# Side-chain replacements in a minibinder against a DNA ligase D 3'-phosphoesterase domain

The target is a DNA ligase D 3'-phosphoesterase domain-containing protein, and the sequence used may represent one domain of it. The binding site is a set of largely hydrophobic strand residues bordered by loops rich in charge.

Target sequence: MARARFVVHEHAARRAGLHYDLRIEMDGVLKDWAFRKPPPIEPGVKRYGVQQEDHDLSWLDFEGEIKEGYGAGTMKIWDKGEYELLEMDKEKMVLRLYGSKLRGRYILLRFKDGWLFFKTGV

Starting minibinder, 63 residues: MSPEQERLFREFERLVERAKREGYTEEIYRESRELVRRARASGMSEQLIAETMLMLAEYMPYQ

In silico complex, binder last:
Amino acid sequence: MARARFVVHEHAARRAGLHYDLRIEMDGVLKDWAFRKPPPIEPGVKRYGVQQEDHDLSWLDFEGEIKEGYGAGTMKIWDKGEYELLEMDKEKMVLRLYGSKLRGRYILLRFKDGWLFFKTGV
Amino acid sequence: MSPEQERLFREFERLVERAKREGYTEEIYRESRELVRRARASGMSEQLIAETMLMLAEYMPYQ
């Protein structure tokens, strides 16, 4: 059972405004989703977000200022840890997260032109 | 951005303003799909498209 890494960045972007980037290590890159509000810590809340382009693994530990480009602004780690991929298909990823804030069973589910992210259990 | 991409971005901004007033209705969702399709056809980067969609996402009922 292989664990991979994840990070959630709180990103105060000058253009897009405050949002939260969920980044998970997969296939040598970070797969990336942006949400307007913090990822849910408890069941019963679903966040709608948009998938962004893959990021380099160096972002796993990044904090600081981004000077130029679409993501210009400041970035702070909101949570990080490991995860296990429990299930995956083209429409759904089921994850077990081992973060400081995000712990337990989570689903990323394709929905409309984006994704829903929510906790389903421990 | 090209002049076409600038026009599309302004259309998107107007759609965001409508969503702010009305909420993220099914009509606004359909219009956003059309705008995204046109944005891709114009060569707008996927990164910029995602950022504009994130602005609209603020008004989704799933928060």

On the target, the strands contribute Ala34, Phe35, Tyr48, Val50, Phe111 and Leu116, while the loops include Arg36, Glu53, Tyr70, Lys112 and Asp113. The binder meets this surface with helices 2 and 3 and its C-terminal tail.

All structures and changes in binding described here are computational predictions, not experimental observations. Each mutant is made from, and compared with, the working design, meaning the best sequence up to that point.

## Y29F, Q47L and T52V

Together, Y29F, Q47L and T52V are predicted to be strongly deleterious. In the starting binder, Tyr29 of helix 2 rests against target Lys112 and Asp113. In helix 3, Gln47 lies against target Tyr70 and Thr52 has no consistent partner. The mutant cannot be placed reliably on the target, so it is unclear which lost polar group matters.

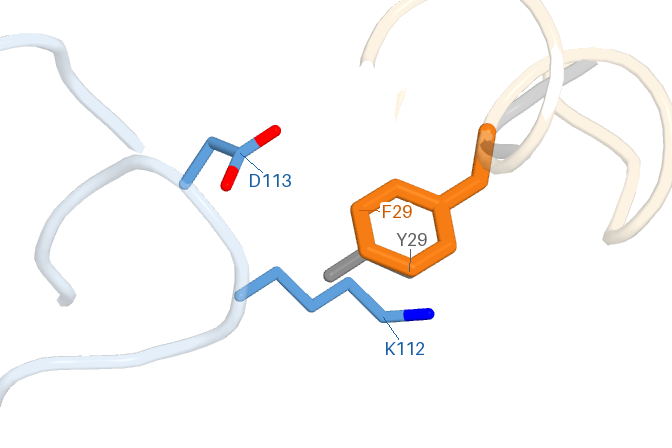
Y29F overlaid on the earlier pose beside target Lys112 and Asp113, with the old side chain gray, the new one orange and target residues blue. In every panel, a dashed line is a polar contact in that particular model; the text goes by what most predictions agree on, which may be fewer bonds.

## R33A, E46D and L48N

The mutant carrying R33A, E46D and L48N is predicted to be deleterious. Binder Arg33, Glu46 and Leu48 originally touch target Asp113, Glu53 and Tyr70, respectively. Shorter or more polar side chains may cover these partners less well, although the new binding geometry is uncertain.

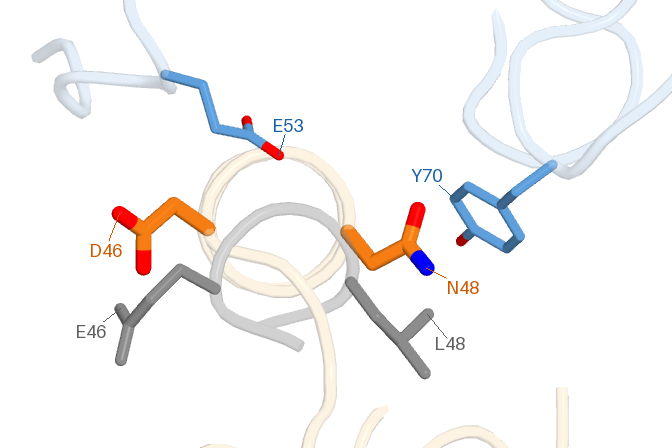
E46D and L48N with target Glu53 and Tyr70.

## Y29F, S45I and E58H

Combining Y29F, S45I and E58H is predicted to be strongly deleterious. The binder loses the Tyr29 hydroxyl and the Glu58 carboxylate that pairs with target Arg36, and gains bulk at loop residue Ser45, which only grazes target Tyr70. No dependable complex emerges to distinguish these effects.

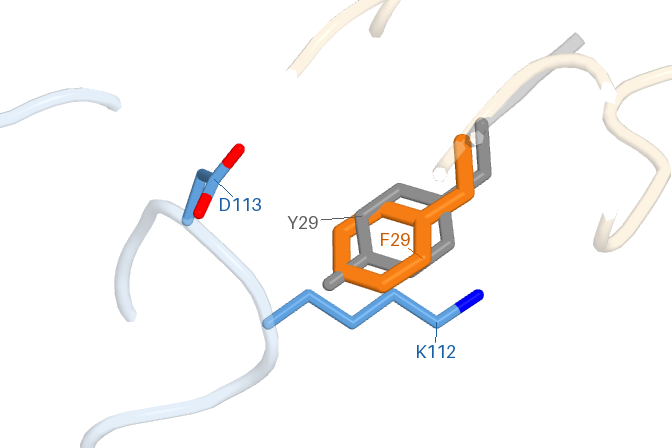
Y29F beside target Lys112 and Asp113.

## Q47M and E51Q

The pair Q47M and E51Q is predicted to be deleterious. Both original helix 3 residues lie against target Tyr70, and Glu51 also meets target Ala16. The amide or the negative charge may be useful here, but the mutant's contacts cannot be assigned with confidence.

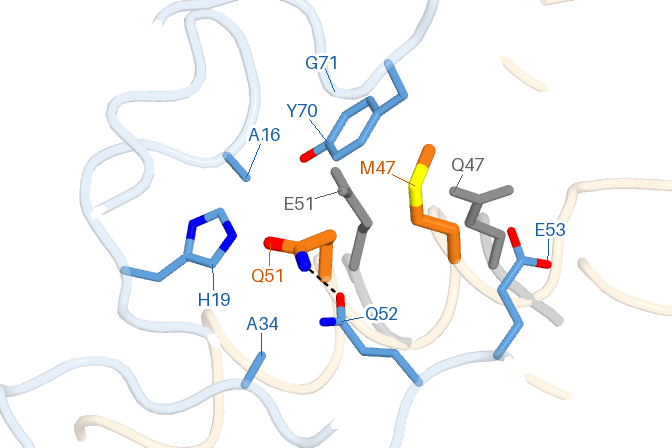
Q47M and E51Q among target residues including Ala16, His19 and Tyr70.

## E46K and M60N

E46K with M60N is predicted to be deleterious, and leaves the binder's placement uncertain. Lysine might complement target Glu53, the neighbor of binder Glu46. Asparagine, however, offers less nonpolar surface than the tail's Met60 presents to target Tyr48, which could mask any benefit.

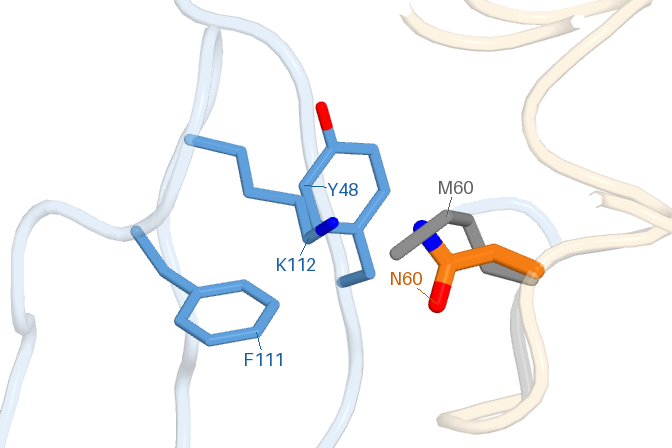
M60N with target Tyr48, Phe111 and Lys112.

## R33H and E46S

The replacements R33H and E46S are predicted to be strongly beneficial. Binder His33 keeps arginine's contact with target Asp113 and adds a hydrogen bond to it. Ser46 hydrogen-bonds to target Glu53, plausibly relieving repulsion between two glutamates.

Elsewhere, binder Ala50 and Met53 settle against target Val50, and Glu51 gains a hydrogen bond to target Tyr70. Binder Leu54 loses contact with target His19 and Phe35, as does Gln63 with target Lys37. This suggests that helix 3 reseats, though neither replacement can be credited alone. Both enter the working design.

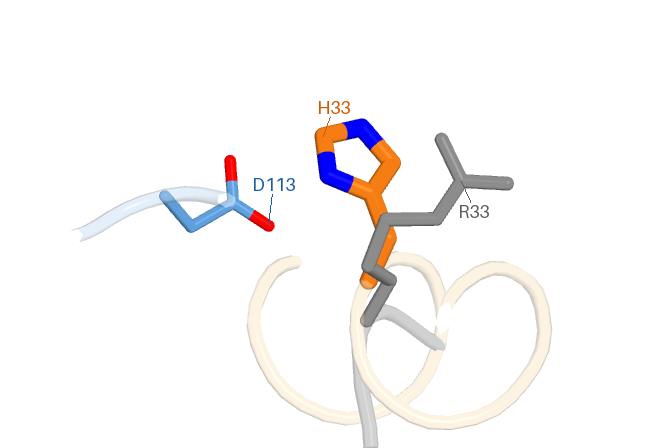
R33H beside target Asp113.

## Y29I and H33R

Introducing Y29I and H33R is predicted to be strongly deleterious. Helix 2 gives up the aromatic ring against target Lys112 and Asp113, along with the histidine that hydrogen-bonds to Asp113. The absence of a reliable complex is consistent with these residues anchoring the helix.

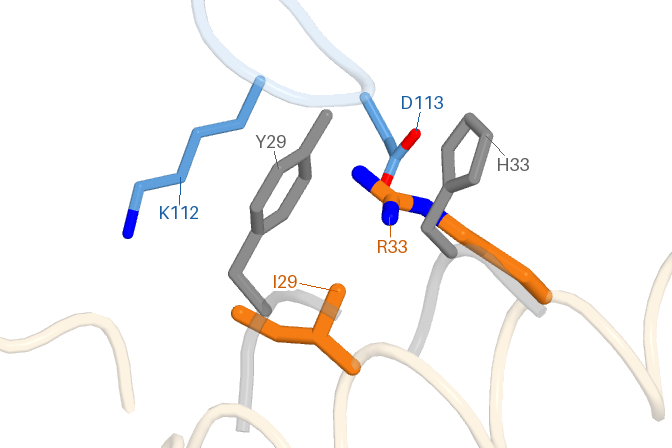
Y29I and H33R with target Lys112 and Asp113.

## A50P and L54E

A50P plus L54E is predicted to be strongly deleterious, with no well-defined binding mode. In the working design, Ala50 touches target Val50, and Leu54 sits among target Ala34, Arg36, Tyr48 and Val50. Proline could distort helix 3, while glutamate would bring a charge into a largely nonpolar patch.

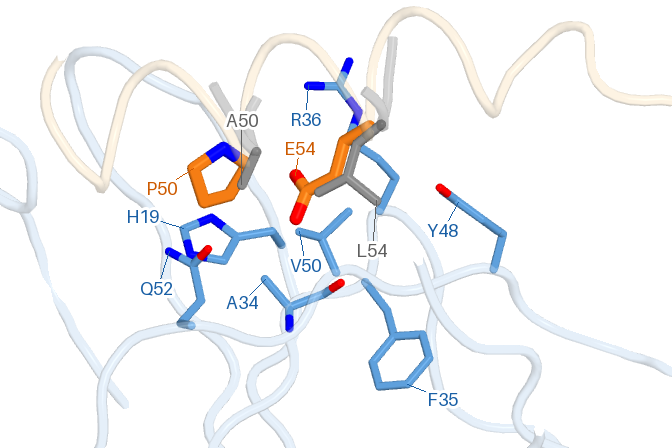
A50P and L54E overlaid on the earlier pose, near target Ala34, Arg36, Tyr48 and Val50.

## L48I and Y62F

The mutant with L48I and Y62F is predicted to be beneficial. Binder Ile48 retains leucine's contact with target Tyr70. In the tail, Tyr62 lies against target Lys46 and Phe111, whereas Phe62 meets Phe111 and Leu116. A ring without a hydroxyl may suit these hydrophobic partners better, although its effect is not isolated. Both replacements are carried forward.

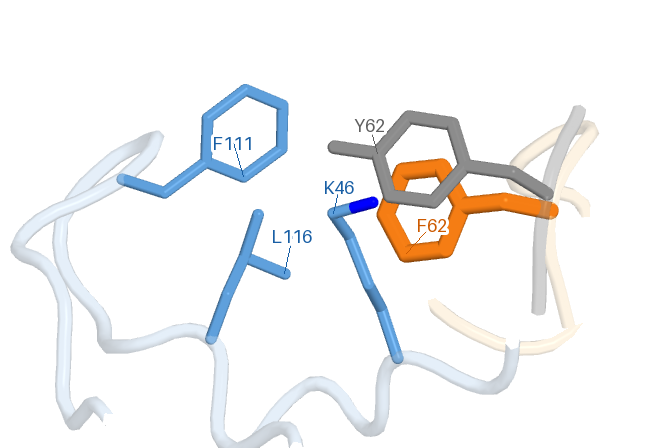
Y62F with target Lys46, Phe111 and Leu116.

## Y29D, H33R and S46H

Jointly, Y29D, H33R and S46H are predicted to be strongly deleterious. Aspartate in place of Tyr29 could repel target Asp113, which also loses its histidine partner. Binder Ser46, by now only brushing target Gln52 and Glu53, becomes much bulkier. The resulting geometry is too uncertain to confirm either concern.

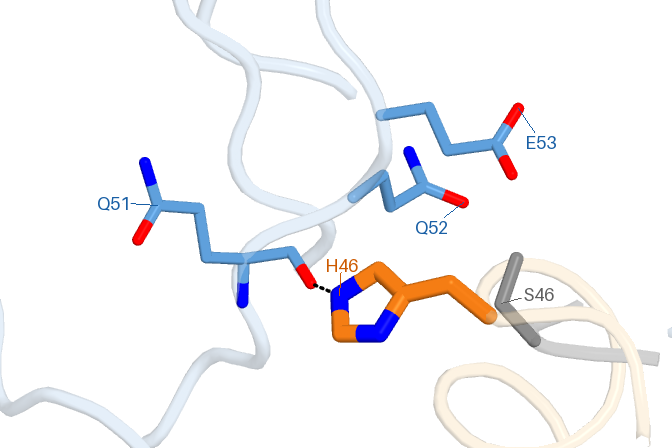
S46H beside target Gln51, Gln52 and Glu53.

## E26R and H33Q

E26R together with H33Q is predicted to be strongly deleterious. Glu26 in helix 2 forms a salt bridge with target Lys112, which arginine would be expected to repel. Glutamine may also fail to reproduce the His33 hydrogen bond to target Asp113, but no trustworthy arrangement is obtained.

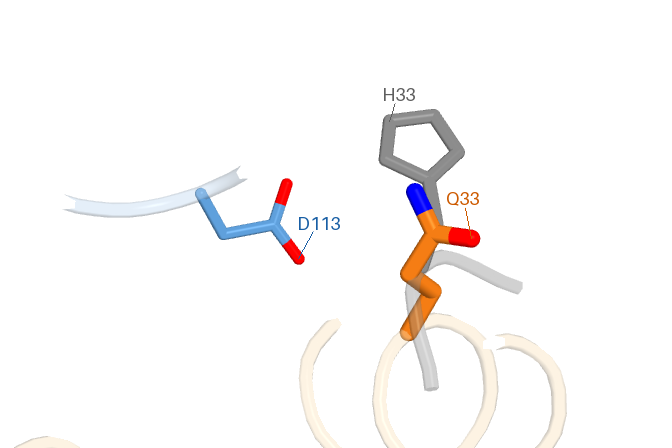
H33Q beside target Asp113.

## Y24E and Y29L

The combination of Y24E and Y29L is predicted to be strongly deleterious, and its contacts are unresolved. Binder loop residue Tyr24 only skims target Lys112, while Tyr29 rests on Lys112 and Asp113. Leucine may be a poor substitute for that flat ring, though Y24E could contribute.

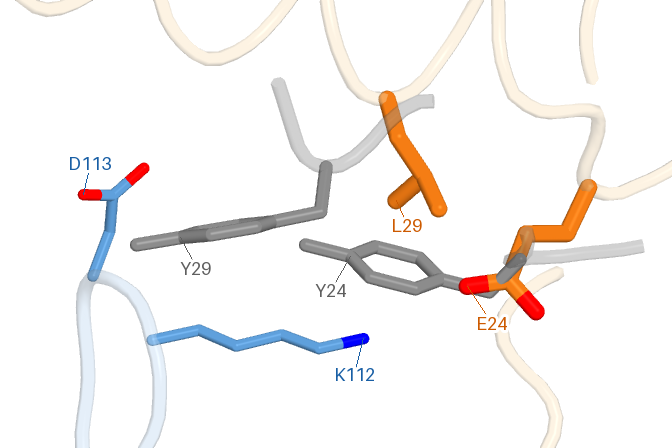
Y24E and Y29L with target Lys112 and Asp113.

## Q47E and M60R

Pairing Q47E with M60R is predicted to be strongly deleterious. Binder Gln47 contacts target Tyr70, and Met60 now contacts target Tyr48 and Phe111. Both replacements bring charge to aromatic surfaces, where shedding water may be costly, and the mutant has no clear placement.

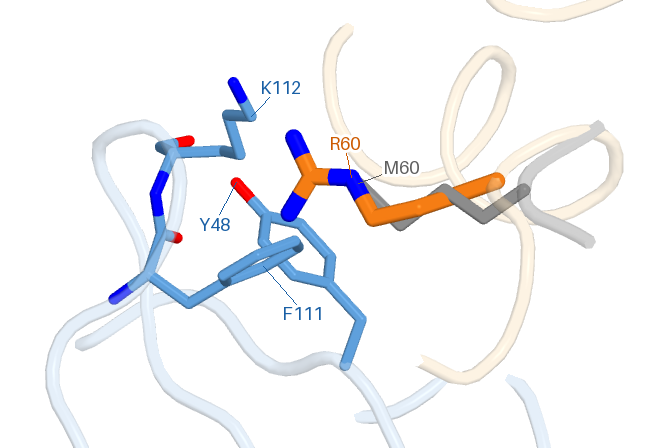
M60R overlaid on the earlier pose, with target Tyr48, Phe111 and Lys112.

## Y29K and M53R

Y29K and M53R are together predicted to be strongly deleterious. Lysine replaces the ring beside target Lys112, and arginine replaces a methionine lying against target Val50 and Asp113. Repulsion and lost nonpolar contact may outweigh any attraction to Asp113, although no reliable structure tests this.

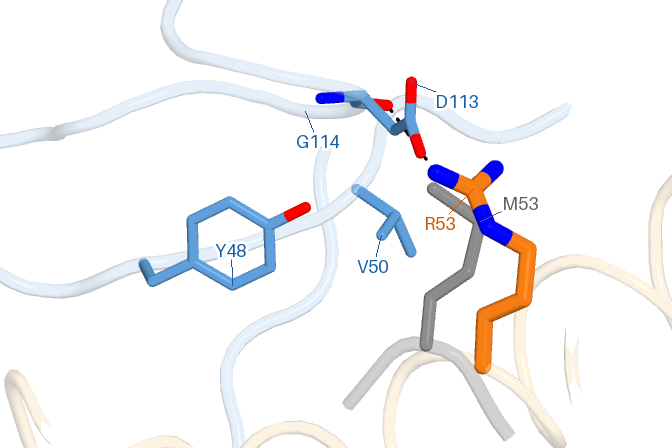
M53R with target Tyr48, Val50, Asp113 and Gly114.

## Y24W and Q63F

The mutant bearing Y24W and Q63F is predicted to be strongly deleterious, and its orientation is uncertain. Binder Tyr24 makes only glancing contact with target Lys112, as does the terminal Gln63 with target Lys37, Lys46, Arg47 and Tyr48. These light contacts do not explain so large an effect.

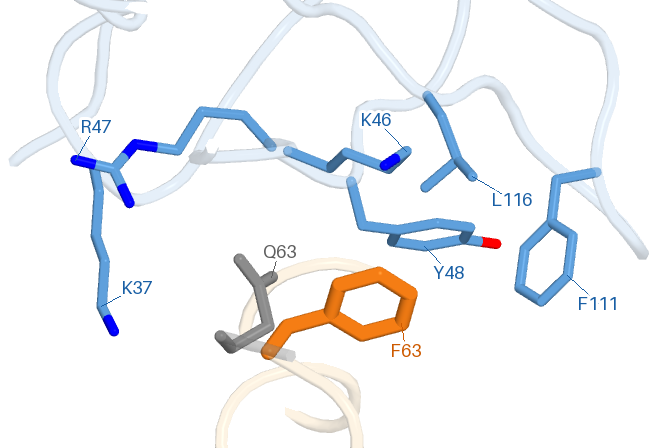
Q63F among target residues including Lys37, Lys46, Arg47 and Tyr48.

## Y29F and M53V

Y29F with M53V is predicted to be strongly deleterious. Binder Phe29 keeps target Lys112 but loses Asp113. Val53 keeps target Val50 but exchanges Asp113 for Tyr48, and binder Ala50 gains target Gln52. Both replacements thus withdraw from Asp113, suggesting that the reach of the tyrosine hydroxyl, the methionine or both matters.

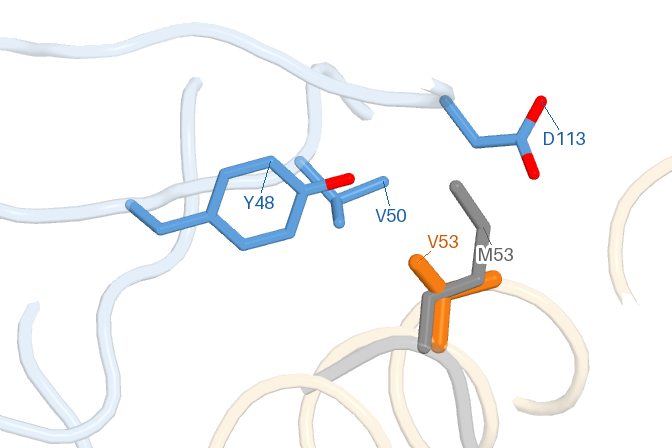
M53V with target Tyr48, Val50 and Asp113.

## Y24F and E26D

The replacements Y24F and E26D are predicted to be deleterious. Binder Phe24 still grazes target Lys112, and Asp26 preserves the salt bridge to it. The contacts do not account for the difference.

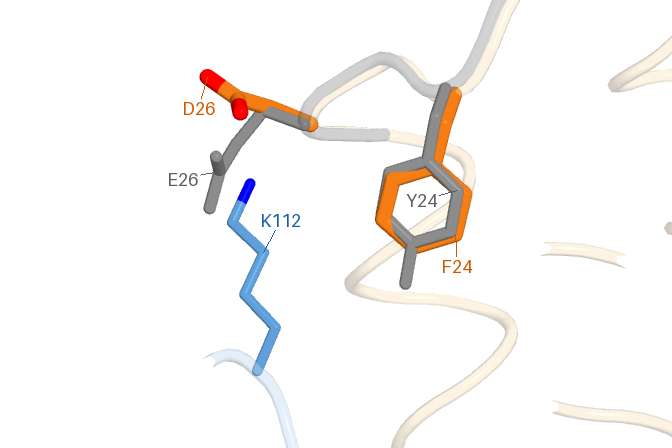
Y24F and E26D beside target Lys112.

## F9Y, M55R and E58D

Combining F9Y, M55R and E58D is predicted to be beneficial. Binder Glu58 has by now lost its original salt bridge and only brushes target Lys37, whereas Asp58 lies against target Arg36 and pairs with its charge. Binder Tyr9 in helix 1 and Arg55 in helix 3 lightly touch target Arg15 and Arg36, respectively, where their predecessors have no consistent contact.

Binder Gln63 also gains contact with target Tyr48 and a hydrogen bond to its backbone, while Glu51 leaves target Ala16. The restored salt bridge is a plausible contributor, but the gain belongs to the three replacements together. All join the working design.

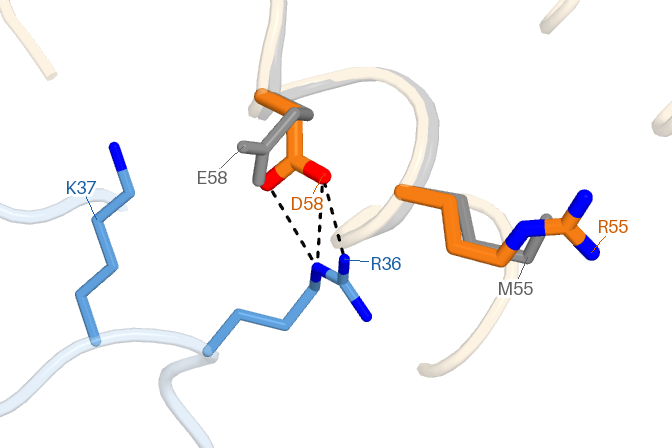
M55R and E58D with target Arg36 and Lys37.

## I48E and M60Y

I48E plus M60Y is predicted to be strongly deleterious. Binder position 48 still meets target Tyr70, and position 60 still meets target Tyr48 and Phe111. Binder Ala50 even gains contact with target Gln52, and Glu51 with target Ala16 and Tyr70. These contacts leave the loss unexplained, though the added charge or bulk may fit poorly.

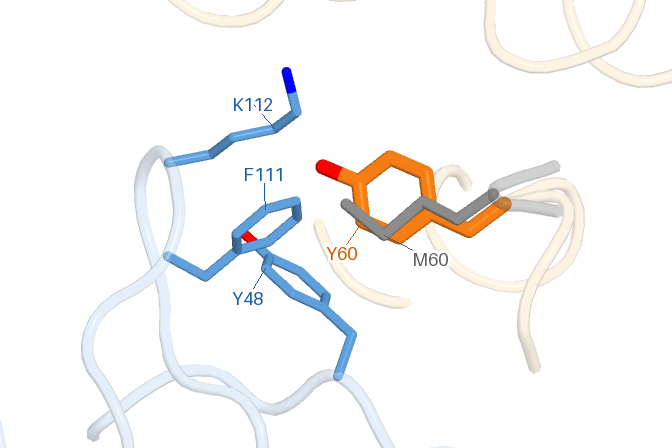
M60Y with target Tyr48, Phe111 and Lys112.

## The resulting design

The best design carries F9Y, R33H, E46S, L48I, M55R, E58D and Y62F. Relative to the start, this set is predicted to be strongly beneficial, and the interface is modelled with confidence.

Final sequence: MSPEQERLYREFERLVERAKREGYTEEIYRESHELVRRARASGMSSQIIAETMLRLADYMPFQ

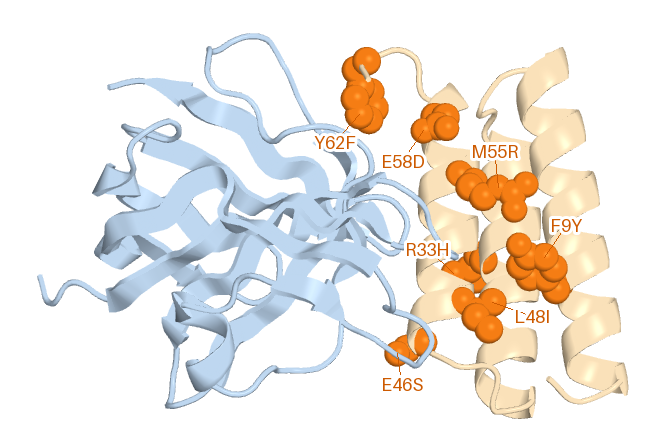
The final complex, with the target pale blue, the binder pale orange and side chains that differ from the start as orange spheres.

## What the target wants from a binder

The predictions favor a nonpolar center over the target's strands. Binder Leu54 covers the patch around target Ala34, Phe35, Tyr48 and Val50, flanked by binder Ala50, Met53 and Ala57. In the tail, Met60 and Phe62 extend this surface to target Phe111 and Leu116.

Around that center, they favor closely matched polar partners. On helix 2, Glu26 pairs with target Lys112, Tyr29 spans target Lys112 and Asp113, and His33 hydrogen-bonds to that aspartate. On helix 3, the small Ser46 hydrogen-bonds to target Glu53, and the acidic Glu51 and Asp58 pair with target Arg15 and Arg36. Binder Gln47, Ile48 and Glu51 hold target Tyr70 through nonpolar contact and hydrogen bonds, and the terminal Gln63 bonds to the backbone of target Tyr48.

The predictions disfavor replacing binder Tyr29, reversing the charge at position 26, placing proline in helix 3, or putting charge at positions 48, 53, 54 or 60. Because every mutant combines replacements, these preferences are inferences about individual positions, and keeping or adding contacts does not by itself ensure better predicted binding.